# Tuning a nanobody against a Legionella HEPN domain-containing protein

The target is a HEPN domain-containing protein from Legionella, or possibly one domain of it.

Target sequence: MKNQKKGRGFHMDRRYLSPLELLGIATQHAYTADYMLQQIANGMYRGGETIAVFSPITSLMYVAFQLTFKAYCLHDHRPIKEYKNLMELVELNSHLGLSSNDIFLLKTLSRQQVFNKGVDYDLWENQQQLHVFCEEIISLYERVQSMMPLELQSDYQE

Starting nanobody, numbered sequentially along the chain: QVQLVESGGGLVQAGGSLRLSCTASGYAVSSFGMAWYRQAPGKERELVAAIYRNGSIDYADSVKGRFTISRDNTKNTVSLQMDSLKPEDTAVYYCNAQRISPDNPLGLIFWGQGTQVTVSS

Computed backbone of the complex, before any changes:
């Protein structure tokens, strides 16, 4: 019924996650990314591999955005039965009024996730640039949370 | 305990200026999104200006070019300089702070008590 995929000779039933469940998972991912970024800023993480530590942060934020935009679509009575990547979900949420700069940030985040080599070192030559990007992405996520449809917000008020 | 305390409201003639200040205690303003909202009688609360953690700024269209939001991390304050005030700017102005919550997708949101701004013609 809910699980439409088959893989490697096994069938796994999946229940659909509600918009509320998706948002709960999303906010935990974003909280964790923000916590990791704060540890880097506080000097708790040192050494020559500092640029590489941002890969988990961008991965967590990719999931946070993906689940949040999916929840917003599902609440707007647009059921999504197949996997959609982040930029497909952004397009489905075009009515949120994201700026062209916001879209650029999300495209950059999506490029990092799809590029299997982790951090794109050609784009991020130093720790400060990548730090700024992570701050911008987390700040954008806060703005996206504030765009939550009012009808969905009422479910949390109960 | 996080507290936001607004100050600087009052009565001013149209064309005048006011500077609102919001002082935070219990956390650093640099770690959160900070904003000013306002609510006129009979109207819904609306965003006036926001300054995000990364320093980017948004303004409502009705205040662009007249209002300036700023953040002073040393004094742990966020300010709203309001110039060229109009009677339509009359409202209670609220300081707002927001951060990502592990438990609530609406975020962890803090509000000040509000400060009245009245612009007379």
């Amino acid at each position: 019924m809910k699980n439409q995929k088959k893989g490697r000779g096994f069938h796994m039933d999946r229940r659909y996650l509600s918009p509320l469940e998706l948002l709960g998972i999303a906010t935990q991912h974003a909280y964790t990314a923000d916590y990791m970024l704060q540890q880097i800023a506080n000097g708790m993480y040192r050494g020559g591999e500092t640029i590489a530590v941002f890969s988990p942060i961008t991965s967590l934020m990719y999931v946070a955005f993906q689940l949040t935009f999916k929840a917003y679509c599902l609440h707007d009575h647009r059921p999504i039965k197949e996997y959609k990547n982040l930029m497909e979900l952004v397009e489905l949420n075009s009515h949120l009024g994201l700026s062209s700069n916001d879209i650029f940030l999300l495209k950059t985040l999506s490029r990092q996730q799809v590029f299997n080599k982790g951090v794109d070192y050609d784009l991020w030559e130093n720790q400060q640039q990548l730090h700024v990007f992570c701050e911008e992405i987390i700040s954008l996520y806060e703005r996206v949370q504030s765009m939550m449809p009012l009808e969905l917000q009422s479910d949390y008020q109960e | 305990q996080v507290q936001l305390v607004e100050s600087g409201g009052g009565l001013v003639q149209a064309g005048g200026s006011l500077r609102l200040s919001c002082t935070a205690s219990g956390y650093a303003v640099s770690s959160f999104g900070m904003a000013w909202y306002r609510q006129a009688p009979g109207k819904e609360r609306e965003l006036v200006a926001a300054i995000y953690r990364n320093g980017s700024i948004d303004y409502a269209d009705s205040v662009k070019g007249r209002f300036t939001i700023s953040r002073d991390n040393t004094k742990n304050t966020v300010s709203l300089q309001m110039d060229s005030l109009k009677p339509e700017d009359t409202a209670v102005y609220y300081c707002n702070a927001q951060r990502i919550s592990p438990d609530n997708p609406l975020g962890l949101i803090f509000w000040g008590q509000g400060t009245q701004v009245t612009v007379s013609s």

All structures and binding effects here are computed, and none has been tested experimentally.

## 1. Threonine in place of Arg53

Arg53, in the binder's CDR2 loop, forms a salt bridge with target Asp34. In what direction, if any, would threonine here move predicted binding? Sharply downward.

The variant has no reliable modeled pose, so its contacts cannot be read. Short, neutral threonine presumably cannot replace the charge pairing. The starting design remains the template, the best design so far and the basis for the next mutation.

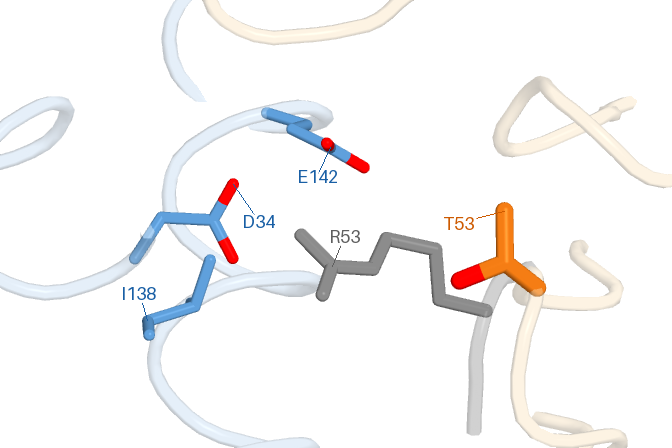
Threonine (orange) in place of Arg53 (gray), with target Asp34, Ile138 and Glu142 in blue. Each close-up shows one of several predicted models, with close polar atoms joined by dashes; only those that persist from model to model count as bonds in the text.

## 2. Tyrosine in place of Asn54

Next along CDR2, Asn54 rests against target Glu135. Is the tyrosine variant predicted to bind worse? No, better.

Tyr54 keeps that contact, adds packing against target Leu37 and Ile138, and hydrogen-bonds to Asp34. A ring tipped with a hydroxyl seems well suited to this partly greasy, partly acidic patch. This variant becomes the template.

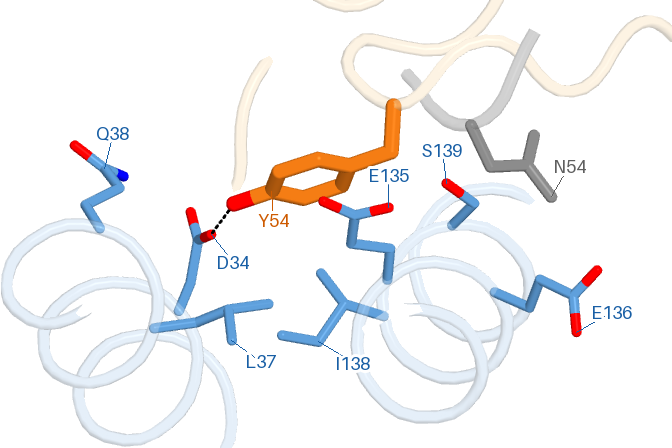
Tyrosine in place of Asn54, with target Asp34, Leu37, Glu135 and Ile138.

## 3. Lysine in place of Tyr54

The binder's Tyr54 now touches target Asp34, Leu37, Glu135 and Ile138. True or false: lysine here would boost predicted affinity. False; it goes down.

Lys54 keeps only the Glu135 contact. The pose shifts, and binder Ser101 and Pro105 let go of target Thr27. A positive charge near acidic residues apparently cannot make up for the ring's packing and hydrogen bond. Tyrosine stays.

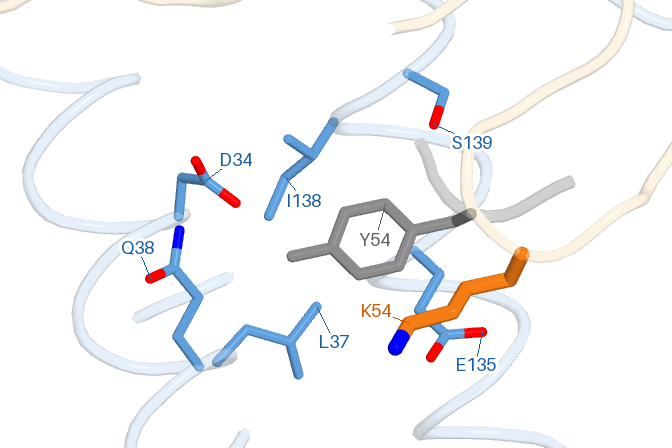
Lysine in place of Tyr54, with target Asp34, Leu37, Glu135 and Ile138.

## 4. Arginine in place of Pro102

Pro102, in the binder's CDR3 loop, lies against target Tyr31. Which way, if any, would arginine move modeled binding? Neither; it stays about where it was.

Arg102 leans on the same tyrosine, suggesting that this contact tolerates quite different side chains. The template keeps proline.

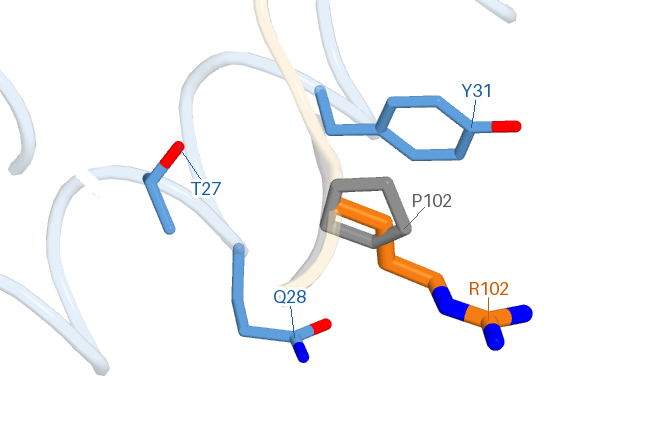
Arginine in place of Pro102, with target Thr27, Gln28 and Tyr31.

## 5. Aspartate in place of Ser101

Ser101 in CDR3 makes a backbone hydrogen bond to target Thr27. Is the aspartate variant expected to bind worse? No, about equally.

The bond survives, probably because it does not rely on the binder's side chain. Binder Pro102 adds a backbone hydrogen bond to target Gln28 without evident benefit, and serine is retained.

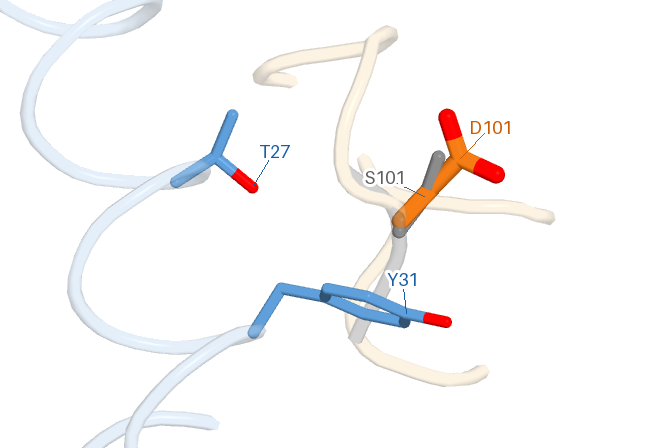
Aspartate in place of Ser101, with target Thr27 and Tyr31.

## 6. Glutamate in place of Tyr52

Tyr52 in CDR2 sits against target Ser139 and Arg143. True or false: glutamate here would raise computed affinity. True, it goes up.

Glu52 still touches Ser139 and forms a salt bridge with Arg143. Binder Leu47 and Ala50 also meet that arginine, and binder Asp58 hydrogen-bonds to target Ser99, while some CDR3 contacts with target Thr27 and Gln145 disappear. Pairing the arginine's charge likely helps outweigh those losses. This variant is the new template.

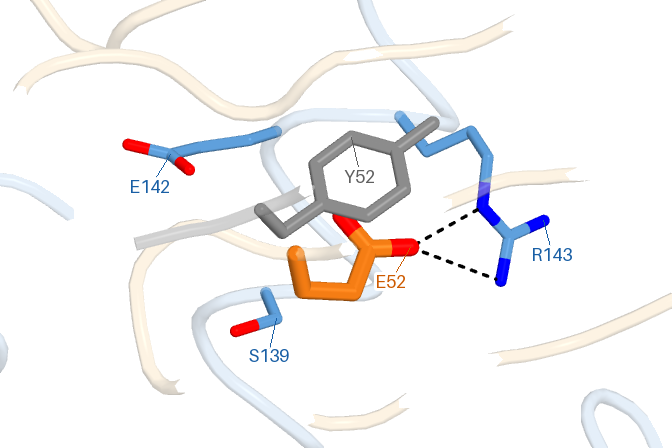
Glutamate in place of Tyr52, with target Ser139, Glu142 and Arg143.

## 7. Phenylalanine in place of Arg99

Arg99 in CDR3 only grazes target Glu142 and Gln145. In what direction, if any, would phenylalanine move predicted binding? Downward.

Phe99 grazes the same pair, so the contacts do not explain the drop. Losing a positive charge near Glu142 is one possibility, since charges attract without touching. Arginine stays.

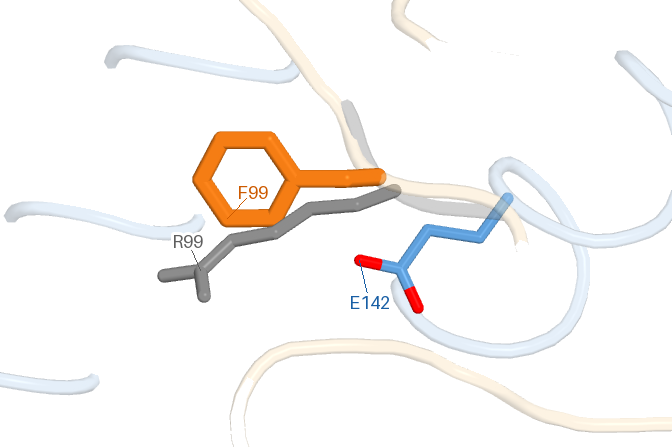
Phenylalanine in place of Arg99, with target Glu142.

## 8. Glycine in place of Leu106

Leu106 in CDR3 nestles against target Leu20, Met148 and Gln153. Is the glycine variant predicted to bind worse? No, better.

Gly106 makes a backbone hydrogen bond to target Thr27, as binder Pro105 loses one. Binder Gly107 gains a backbone bond to target Gln145 and binder Ile109 meets target Gln153, though binder Asp61 loses its bond to target Ser100. Small, flexible glycine may let the loop settle closer to the target's helices. The mutation joins the template.

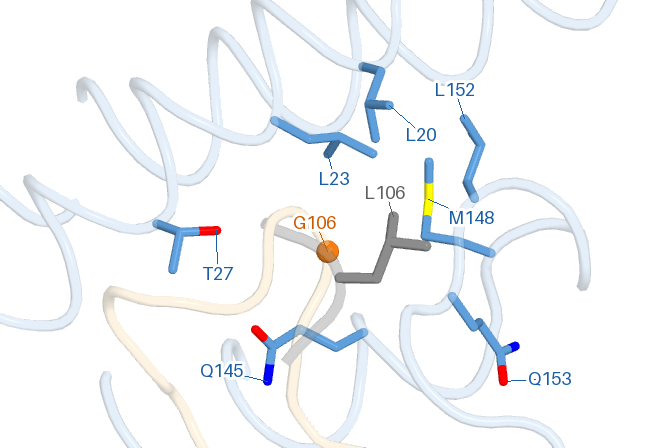
Glycine in place of Leu106, with target Leu20, Thr27, Gln145, Met148 and Gln153.

## 9. Tryptophan in place of Phe110

Phe110 in CDR3 just brushes target Asp155 and Gln157. True or false: tryptophan here would boost modeled affinity. False; it stays roughly level.

Trp110 finds no lasting contact, which suggests a peripheral position. A salt bridge appears between binder Arg99 and target Glu142 but brings no clear gain. The template keeps phenylalanine.

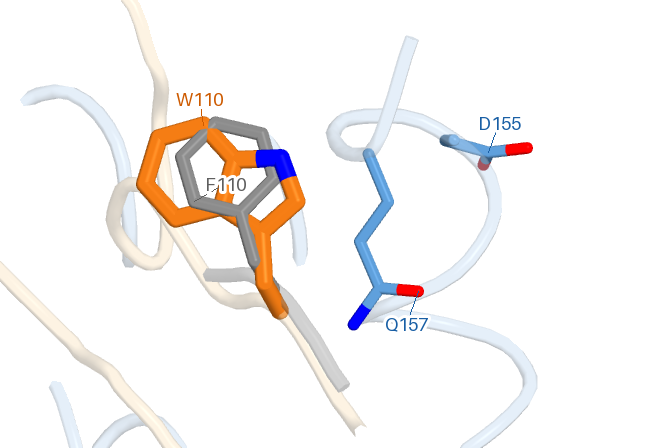
Tryptophan in place of Phe110, with target Asp155 and Gln157.

## 10. Lysine in place of Glu52

The binder's Glu52 touches target Ser139 and pairs with target Arg143. Which way, if any, would lysine move predicted binding? Steeply downward.

Lys52 still touches Ser139 but now pairs with target Glu136. Binder Asn96, Gln98 and Ile100 each lose an interaction, with target Ser146, Arg143 and Glu142 respectively, although two backbone bonds return further along CDR3. The likely lesson is that Arg143 favors an acidic partner, and a salt bridge elsewhere is no substitute. Glutamate stays.

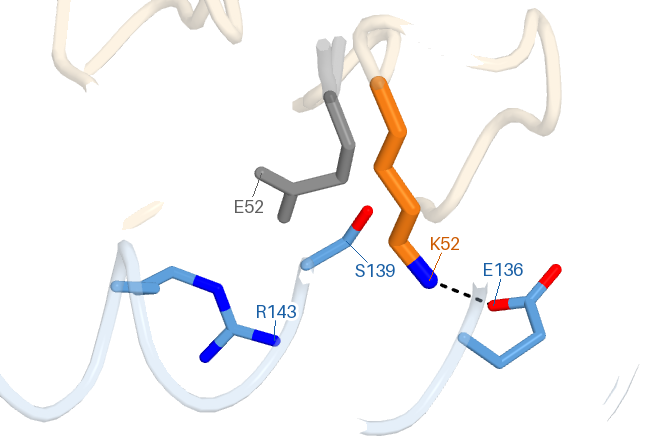
Lysine in place of Glu52, with target Glu136, Ser139 and Arg143.

## 11. Arginine in place of Gln98

Gln98 in CDR3 lies against target Glu142 and Arg143 and hydrogen-bonds to target Ser146. Is the arginine variant expected to bind worse? Yes, worse.

Arg98 keeps the packing but loses the hydrogen bond and puts a positive charge beside Arg143. Binder Glu52 also ends up near the like-charged target Glu142, and binder Gly107 loses its bond to target Gln145. Repulsion and lost bonds probably both contribute. The template keeps glutamine.

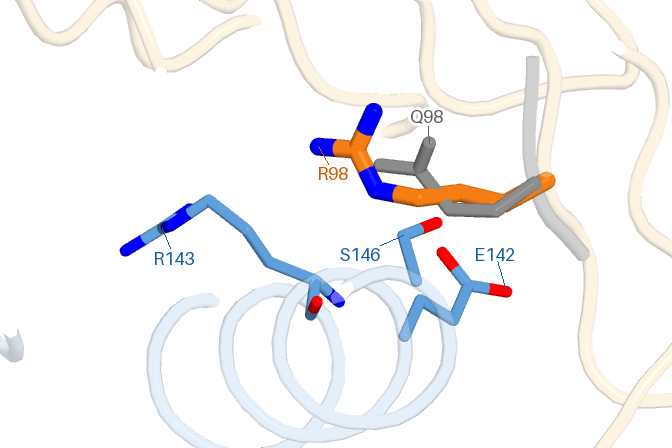
Arginine in place of Gln98, with target Glu142, Arg143 and Ser146.

## 12. Phenylalanine in place of Ile100

Ile100 in CDR3 fits among target Ala30, Tyr31, Tyr141 and Glu142, with a backbone hydrogen bond to the last. True or false: phenylalanine here would strengthen predicted binding. False; it falls a long way.

Phe100 reaches target Asp34 and Gln145 but gives up Tyr141 and the backbone bond. The pose shifts, separating binder Leu47 and Asp58 from target Arg143. The ring is probably too bulky for this site, and isoleucine is retained.

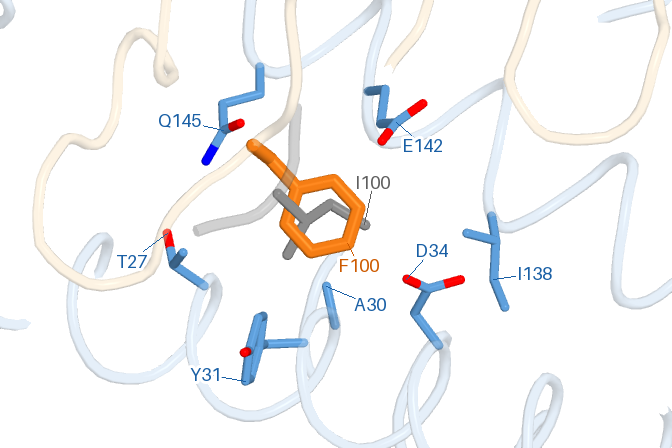
Phenylalanine in place of Ile100, with target Ala30, Tyr31, Asp34, Glu142 and Gln145.

## 13. Lysine in place of Arg99

The binder's Arg99 has only glancing contact with target Glu142 and Gln145. In what direction, if any, would lysine move computed binding? No direction; it essentially stays put.

Lys99 touches the same residues just as lightly. Set beside the phenylalanine variant, this suggests that positive charge is what counts here. The template is unchanged.

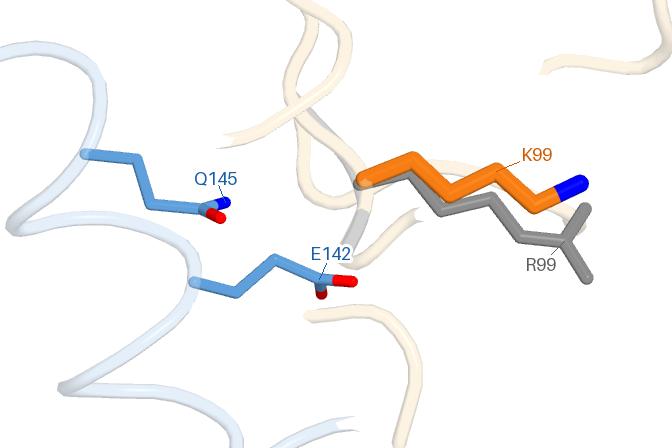
Lysine in place of Arg99, with target Glu142 and Gln145.

## 14. Tyrosine in place of Gly106

The binder's Gly106 hydrogen-bonds through its backbone to target Thr27. Is the tyrosine variant predicted to bind worse? Yes, much worse.

Tyr106 trades that bond for packing against target Met148, Gln153 and Tyr156. The binder shifts, and its Leu47 and Asn96 lose their contacts with target Arg143 and Ser146. As with leucine, a large side chain may prop the loop away from its preferred position. Glycine stays.

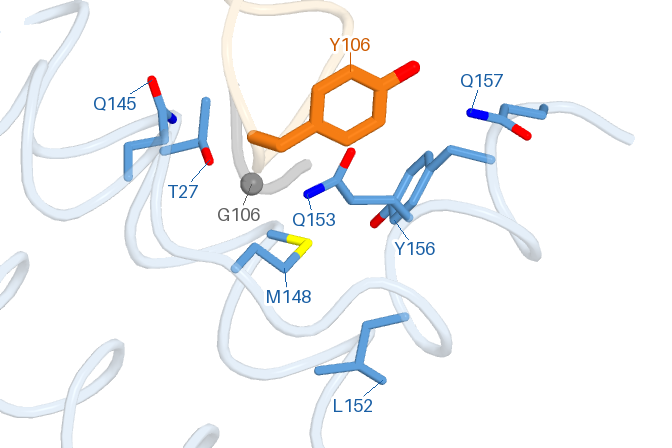
Tyrosine in place of Gly106, with target Thr27, Met148, Gln153 and Tyr156.

## 15. Serine in place of Ala50

Ala50 in CDR2 makes only faint contact with target Arg143. True or false: serine here would lift expected affinity. False; it holds about level.

Ser50 makes the same faint contact, and its hydroxyl appears to find no partner on the target. The template keeps alanine.

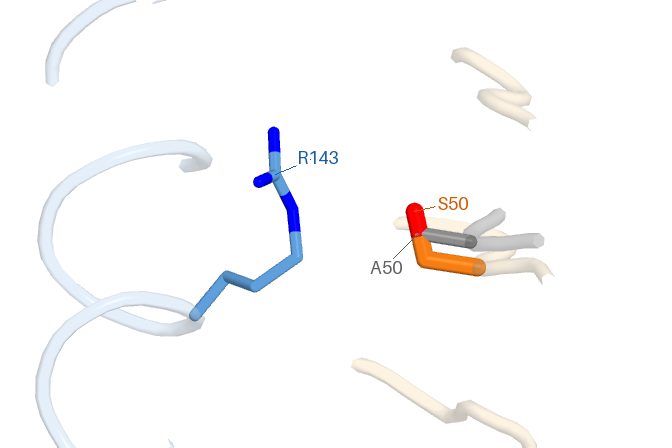
Serine in place of Ala50, with target Arg143.

## 16. Histidine in place of Gly33

Gly33, in the binder's CDR1 loop, scarcely reaches target Glu142. Which way, if any, would histidine move modeled binding? Far downward.

His33 hardly touches Glu142 either, yet the pose shifts. Binder Leu47 and Asp58 lose target Arg143, while binder Ser101 and Pro105 regain earlier contacts. There may be no room for a large side chain here without rearranging the interface. Glycine is retained.

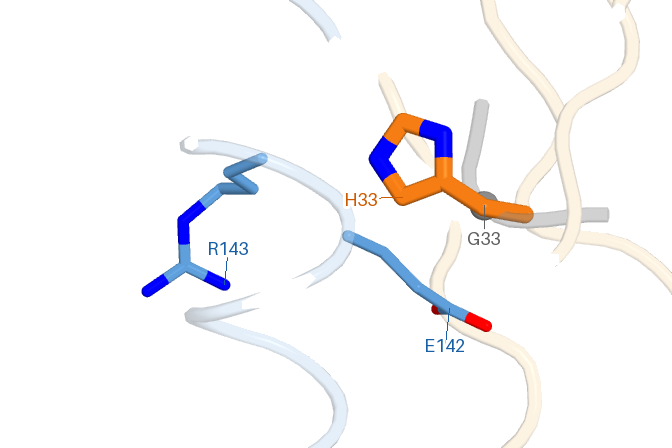
Histidine in place of Gly33, with target Glu142 and Arg143.

## The final design and what the target favors

The best design is variant 8, carrying glutamate in place of Tyr52, tyrosine in place of Asn54 and glycine in place of Leu106. It is predicted to bind far better than the starting nanobody, and its interface is modeled with confidence.

Final sequence: QVQLVESGGGLVQAGGSLRLSCTASGYAVSSFGMAWYRQAPGKERELVAAIERYGSIDYADSVKGRFTISRDNTKNTVSLQMDSLKPEDTAVYYCNAQRISPDNPGGLIFWGQGTQVTVSS

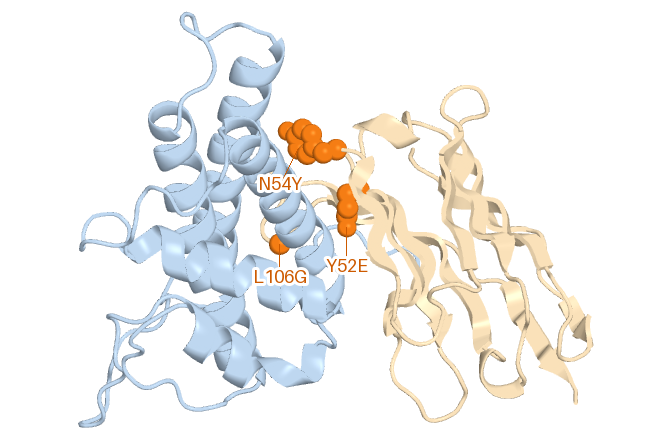
The final complex, with the target pale blue, the binder pale orange and the side chains that differ from the start as orange spheres.

In CDR2, the predictions favor side chains that complement the target's helical face: an acid at 52 for target Arg143, arginine at 53 for target Asp34 and Glu142, and tyrosine at 54 to bond with Asp34 while covering target Leu37.

In CDR3, they favor neutral glutamine at 98 for target Ser146, a positive residue at 99, and compact, hydrophobic isoleucine at 100 among target Ala30, Tyr31 and Tyr141. Glycine is preferred at 106, where the loop's backbone bonds to target Thr27 and, through Gly107, to Gln145. The mutations tried at binder positions 50, 101, 102 and 110 make little predicted difference.

The predictions argue against positive charges at binder positions 52, 54 and 98, against removing those at 53 and 99, and against bulky rings at 33, 100 and 106, each of which comes with a shifted pose.